# Shaping a minibinder for a HypC family chaperone

Our target is a HypC/HybG/HupF family hydrogenase formation chaperone from Clostridiaceae: MCLAIPAKIINIDGDYAAVDIMGLESSVNIQLIEKVNVGDYILVHAGCGIQKIDINYFNYLQEVLKEAINSEDSYEG

We start from this 77-residue minibinder: ESVVMRLFKFLIRQILDGPMDAKEFKRRRKEYEDYAEELAREEGDEAARDRALRMIDKFEELFDEAAAGESPFLAAA

The two are predicted to dock like this:
């Protein structure tokens, strides 16, 4: 089992899309997903978009990542 | 941009570029720690080094949870 990373599509160029992952821009293969548009949210695994997801699921996964980063929140206890 | 965010983007890049599971992440963990120390040394920010190392711990936990089938990041396909 591997982690699938939530990403937002910001540009599409043929078989590849530029995606945003909390400020990281990357290119992923989208051949496995037939109907994607700029602004869609997807899960990425091993350099490939594997699934479209809705904004609620995307936001949930991003919140989990933000908690893992522990950004600027020095008090947890 | 903080050392923690720079390392976060580096780690996401590693995950996106190839298949990575808990075993592979642990095998390469020293490489990630060495990079975190390099970033902290270049920025002169030793406190951020400790936060970056804790983020590496959190990613390993996420991979361990995925290996156990208990992660919200599991691929649906």
């Amino acid at each position: 089992m591997c982690l699938a990373i939530p990403a937002k599509i910001i540009n599409i160029d043929g078989d590849y899309a530029a995606v945003d992952i909390m400020g990281l821009e990357s290119s992923v293969n989208i051949q496995l997903i037939e109907k994607v548009n700029v602004g869609d949210y997807i899960l990425v695994h091993a350099g490939c978009g594997i699934q479209k997801i809705d904004i609620n699921y995307f936001n949930y996964l991003q919140e989990v990542l933000k908690e893992a980063i522990n950004s600027e929140d020095s008090y947890e206890g | 941009e903080s050392v923690v965010m720079r390392l976060f983007k580096f780690l996401i890049r590693q995950i996106l570029d190839g298949p990575m599971d808990a075993k592979e992440f642990k095998r390469r963990r020293k490489e990630y720690e060495d990079y975190a120390e390099e970033l902290a040394r270049e920025e002169g920010d030793e406190a951020a080094r400790d936060r970056a190392l804790r983020m590496i711990d959190k990613f390993e936990e996420l991979f361990d949870e995925a290996a156990a089938g208990e992660s919200p990041f599991l691929a649906a396909a």

Let's walk around the site. The binder's first helix lies across target strand residues Ile5, Ile21 and Leu24 and reaches Ile69, on a target helix. The binder's third helix meets target Ala68, Ile69 and Leu3, while its tail loop runs beside the target's N-terminus and helical residues Leu61, Val64 and Leu65.

All the structures and effects here are computed predictions, plausible but untested by experiment. Each design adds binder mutations to the best design so far, which we call the baseline.

## The tail and the third helix

We begin with F73L and A76F, which together are expected to enhance affinity. In the tail, Leu73 gives up phenylalanine's contacts with target Leu3 and Pro6, but keeps those with Leu61, Val64 and Leu65 and the backbone hydrogen bond to Ala4. An aliphatic side chain seems sufficient for this hydrophobic patch. Binder Phe76 finds no stable partner, so the contacts don't readily explain the gain. Both mutations enter the baseline.

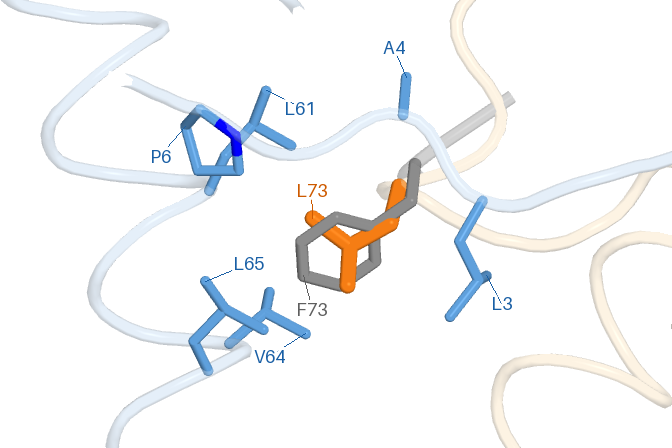
F73L, with the old side chain gray, the new one orange, and target residues including Leu3, Ala4, Leu61 and Leu65 blue. These views use one predicted model apiece and draw its polar contacts as dashes; the description keeps to bonds found in a majority of the models.

With L62P, we expect sharply reduced affinity. Binder Leu62 rests against target Leu3, whereas the proline design cannot be placed reliably on the target. Proline lacks the backbone amide hydrogen a helix relies on, so it probably distorts the third helix.

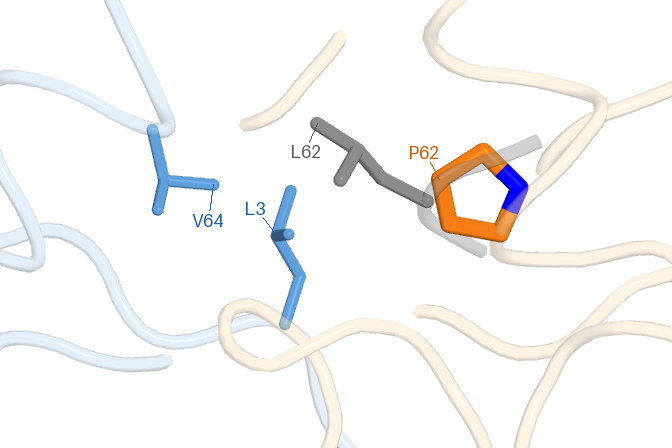
L62P beside target Leu3 and Val64.

## Around target Gly23 and Ile69

Pairing K9I with F76Q is also expected to reduce affinity greatly. In the first helix, Lys9 lies along target Gly23 and Leu24, but the shorter, branched isoleucine reaches only Leu24. Binder Ile12 loses target Ile5 too, and Gln76 in the tail just grazes target Gln51. Either mutation could be responsible.

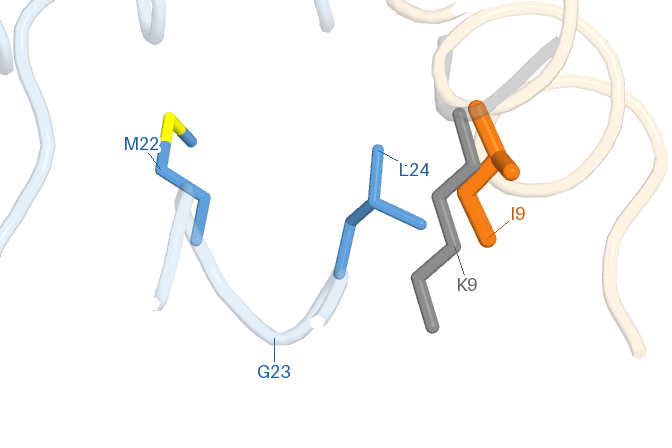
K9I near target Met22, Gly23 and Leu24.

M55K, in the third helix, is expected to reduce affinity. The methionine covers target Ala68 and Ile69. Lysine keeps the Ile69 contact and hydrogen bonds to the backbone of target Ile69 and Ser71, but binder Val4 loses Ile69, and binder Arg54 and Lys58 lose Ser71. The new bonds apparently don't repay the cost of bringing a charge into a hydrophobic cluster.

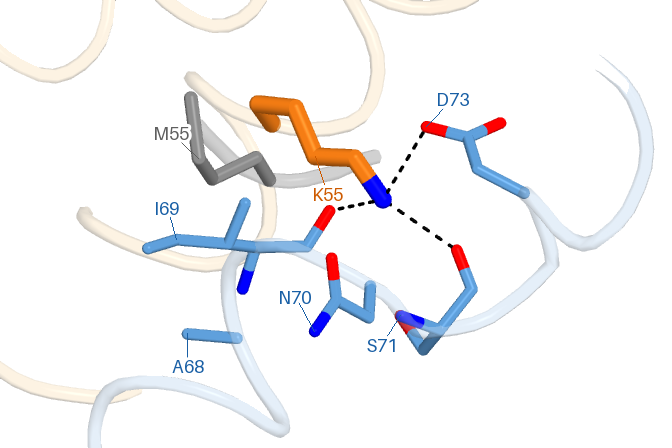
M55K with target Ala68, Ile69 and Ser71.

Next come F8H and L74D, and expected affinity drops steeply. Phe8, in the first helix, nestles among target Met22, Leu65 and Ile69. The more polar histidine trades packing against Leu65 for a hydrogen bond to its backbone. In the tail, Leu74 leans on target Met1, while aspartate only brushes Met1 and Cys2. Both mutations sacrifice hydrophobic contact, a likely source of the loss.

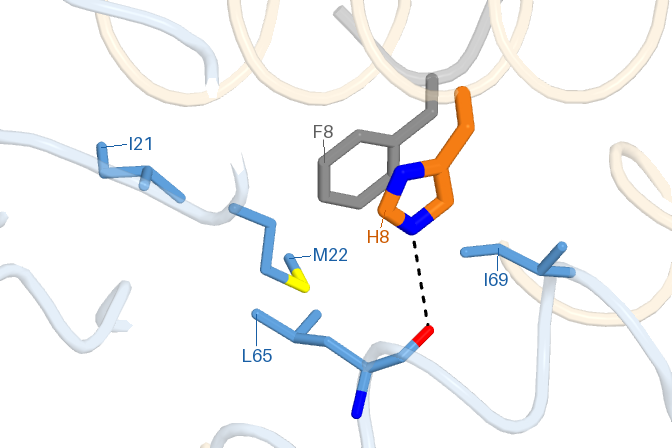
F8H among target Ile21, Met22, Leu65 and Ile69.

## The target's strands and N-terminus

The design with L16F and D21Q is expected to reduce affinity. Leu16, in the first helix, touches target Ile5, Ile21 and Val44 and shares a backbone hydrogen bond with Gly47. Phenylalanine retains all this and adds target Ser26 and Val28. In a binder loop, Gln21 settles against target Cys2, which aspartate hardly reaches. The contacts leave this result unexplained, so notice that touching more of the target needn't help.

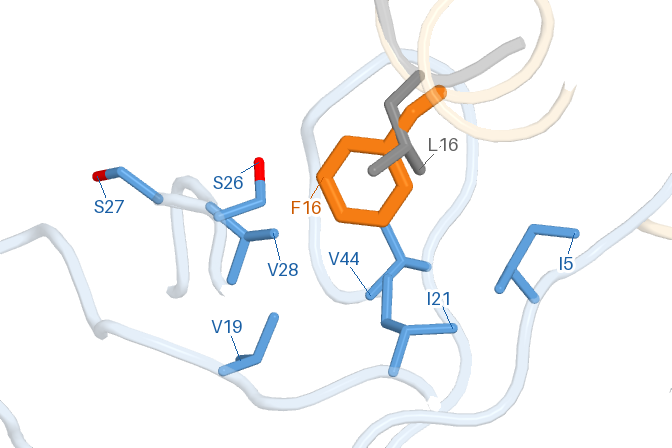
L16F with target Ile5, Ile21, Ser26, Val28 and Val44.

For M20Y with F76W, we again expect reduced affinity. Loop residue Met20 skims target Cys2 and Leu3, and tyrosine skims only Cys2. Binder Trp76 gains just a glancing contact with target His45. The larger rings seem to add little, while binder Arg54 and Lys58 let go of target Ser71.

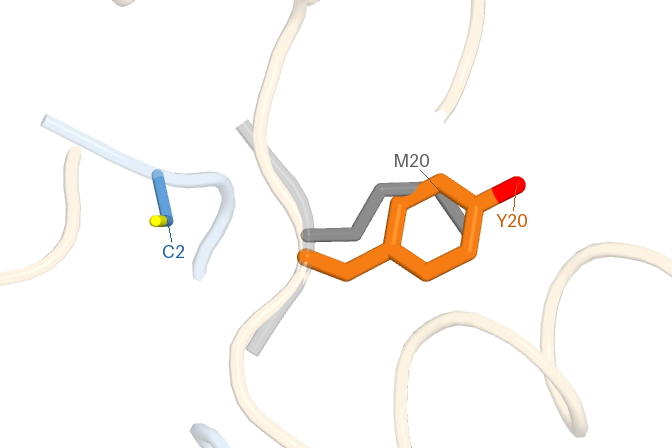
M20Y beside target Cys2.

Combining K9L and L74K is expected to reduce affinity as well. Like isoleucine, leucine at position 9 keeps target Leu24 but loses Gly23. Binder Lys74 abandons the packing against target Met1 and sits at the fringe of Cys2 and Ala4. Either loss may matter.

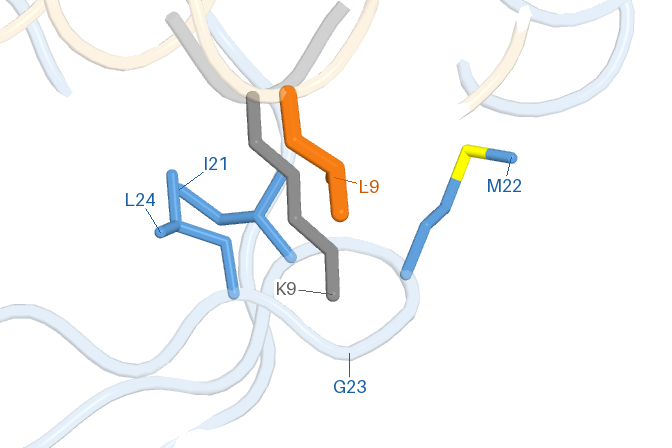
K9L near target Ile21, Met22, Gly23 and Leu24.

## The third helix and the target's C-terminal stretch

M55F together with L62P is expected to reduce affinity severely. The original side chains contact target Ala68 and Ile69 from position 55, and Leu3 from position 62, but this design has no trustworthy bound arrangement. Proline alone does the same, so we learn little about Phe55.

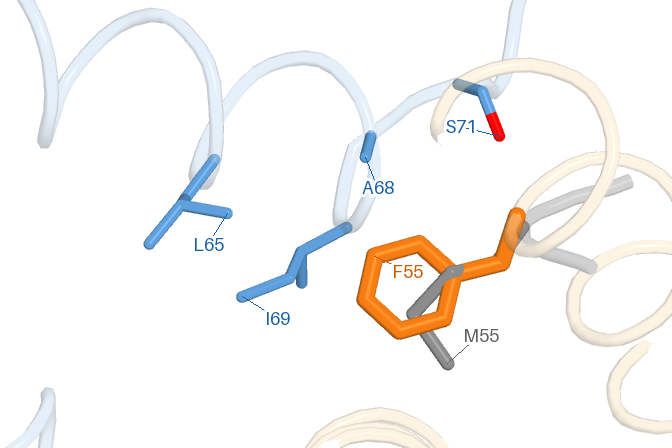
M55F laid onto the earlier design's pose, with target Leu65, Ala68, Ile69 and Ser71.

Now take K9L with R54T, a pair expected to reduce affinity. Binder Leu9 makes only faint contact with target Ile21, Met22 and Leu24. In the third helix, Thr54 touches target Glu72 but lacks arginine's hydrogen bond to the Ser71 backbone. Both replacements may simply be too short.

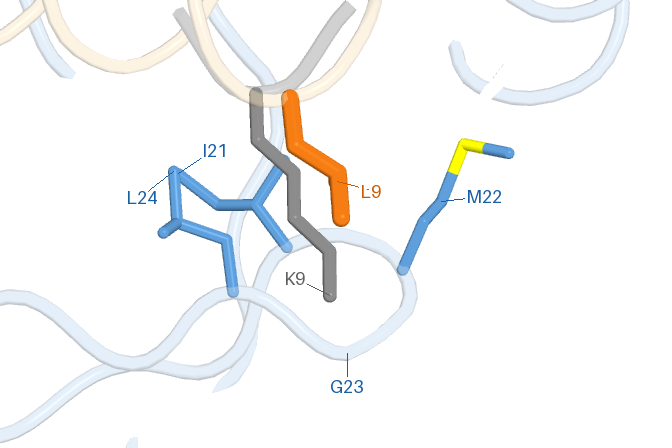
K9L alongside target Ile21, Met22, Gly23 and Leu24.

R51Q and A68S, both in the third helix, are expected to enhance affinity. Where Arg51 scarcely meets target Glu72, Gln51 hydrogen bonds to the backbone of target Ile69. A neutral amide plausibly suits the exposed carbonyls at the end of that target helix. Binder position 68 has no lasting contact before or after, and binder Arg54 and Lys58 lose target Ser71. We can't separate the mutations, and both join the baseline.

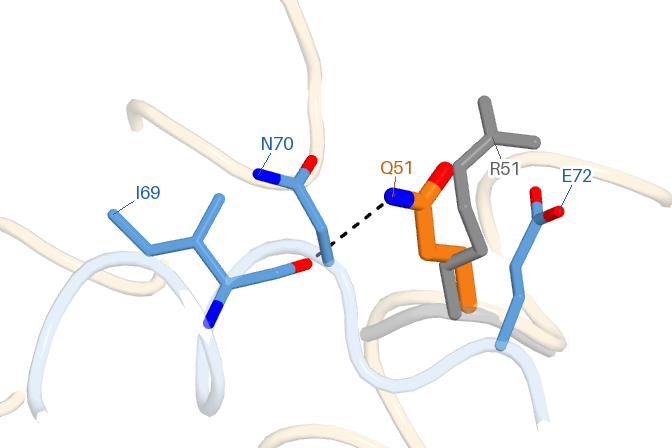
R51Q with target Ile69, Asn70 and Glu72.

## The tail along the target's N-terminus

From this baseline, A75L with F76A is expected to reduce affinity. Binder Ala75 pairs its backbone with target Cys2 and touches Ala4. Leucine turns instead to target His45 and Ile50, while position 76 stays unengaged. Binder Arg13 also loses its hydrogen bonds to target Glu25 and Ser26. The new packing may not make up for the missing bonds.

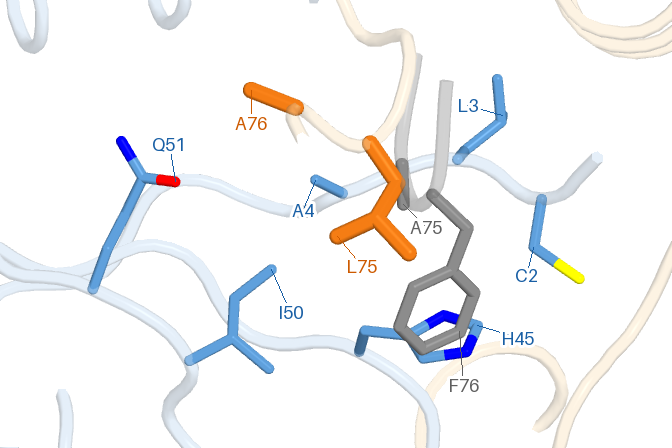
A75L and F76A with target Cys2, Ala4, His45 and Ile50.

E70S is expected to leave affinity essentially unchanged. Neither glutamate nor serine at this loop position engages the target consistently, and the baseline keeps Glu70.

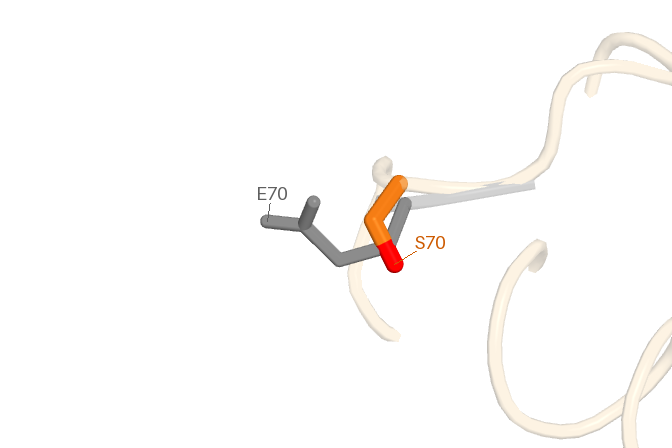
E70S, with no target residue close enough to draw.

The single mutation L74P is expected to enhance affinity. Where leucine contacts target Met1, proline sits against Leu43 and Leu61 and takes over the backbone hydrogen bond to target Ala4 from binder Leu73. Its neighbours shift too, with Leu73 reaching target Leu3 and Ala75 reaching target Met1. Proline's rigidity, apparently harmful in the helix, may hold this loop in a useful register. Pro74 enters the baseline.

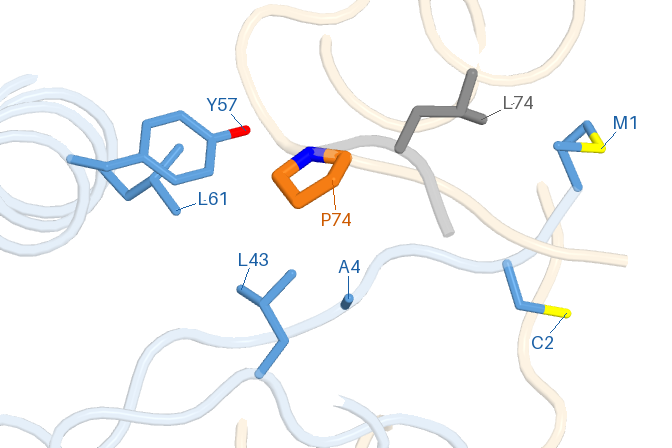
L74P with target Met1, Ala4, Leu43 and Leu61.

At the same position, P74F is expected to reduce affinity dramatically. Phenylalanine returns to target Met1, giving up Leu43, Leu61 and the Ala4 bond. Binder Phe76 also loses the backbone bond it makes with target Cys2 in the baseline. Since leucine and phenylalanine both end up at Met1, backbone shape seems to matter more here than hydrophobic bulk.

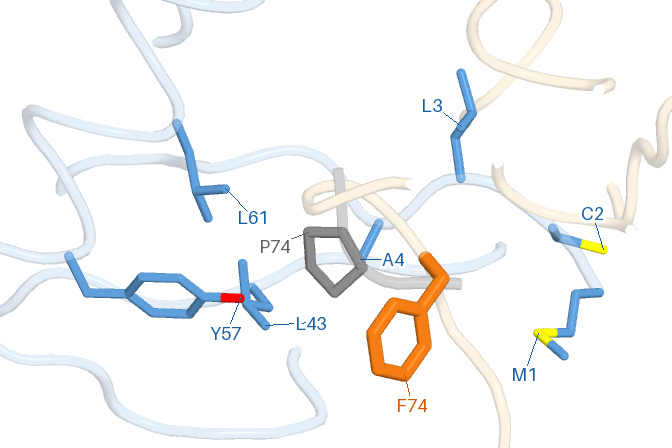
P74F with target Met1, Cys2, Ala4, Leu43 and Leu61.

## The pocket between target Met22, Leu65 and Ile69

With F8H and D21N, we expect a large reduction in affinity. Binder His8 keeps target Met22 and Ile69 but loses Leu65. Binder residue 21 only grazes target Met1 and Cys2 in either form, which casts suspicion on the histidine without isolating it.

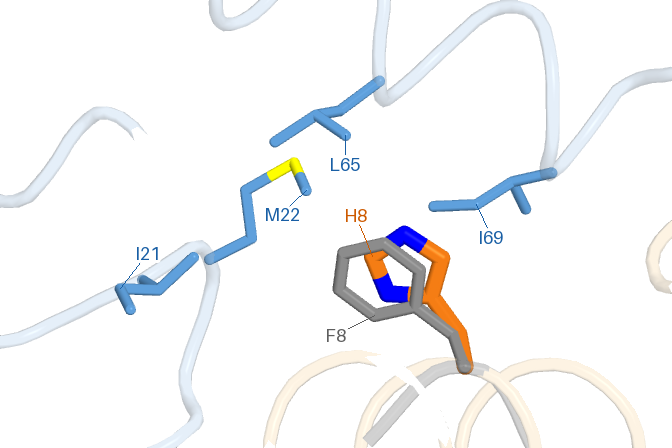
F8H beside target Ile21, Met22, Leu65 and Ile69.

F8L on its own is expected to reduce affinity strongly. Leucine likewise holds target Met22 and Ile69 and misses Leu65. Along the helix, binder Val4 and Met5 lose target Ile69, and binder Ile12 loses target Ile5. Being hydrophobic is apparently not enough, and the pocket seems to need the reach of the phenyl ring.

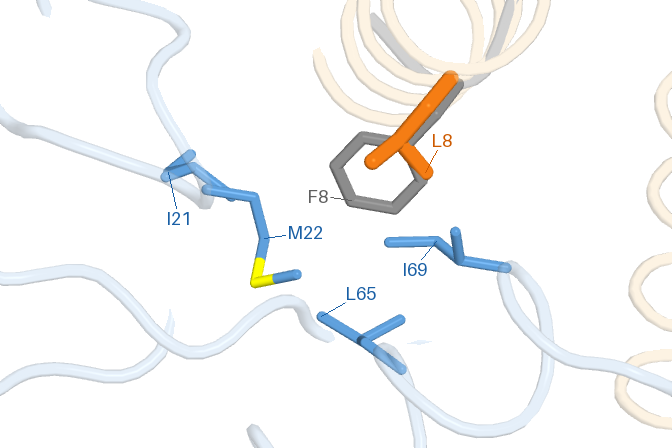
F8L among target Ile21, Met22, Leu65 and Ile69.

## The whole interface

The best design carries R51Q, A68S, F73L, L74P and A76F, which together are expected to enhance affinity greatly over the start, and its interface is predicted with confidence.

Here is its sequence: ESVVMRLFKFLIRQILDGPMDAKEFKRRRKEYEDYAEELAREEGDEAARDQALRMIDKFEELFDEAASGESPLPAFA

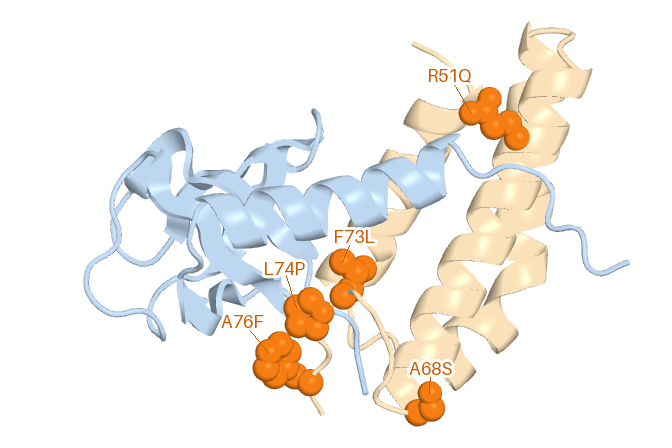
The final complex, with the target pale blue, the binder pale orange and side chains that differ from the start as orange spheres.

So what does this target want? On the binder's first helix, the predictions favor a hydrophobic face, with Phe8 bridging target Met22, Leu65 and Ile69, and aliphatic Ile12 and Leu16 on the strands. They also lean toward a long Lys9, which in the best design bonds to the backbone of target Gly23, though it is never mutated alone.

On the third helix, they favor nonpolar Met55 against target Ala68 and Ile69, with polar Gln51 and Arg54 reaching the target backbone nearby. In the tail, they favor hydrophobic Leu73 and rigid Pro74, with backbone pairing to the target's N-terminus. In that arrangement binder Phe76, at first without a partner, bonds to target Cys2 and lies against Ala4, Leu43, His45 and Ile50.

The predictions argue against proline at binder position 62, lysine at 55, a smaller or more polar side chain at 8, and bulk in place of the proline at 74.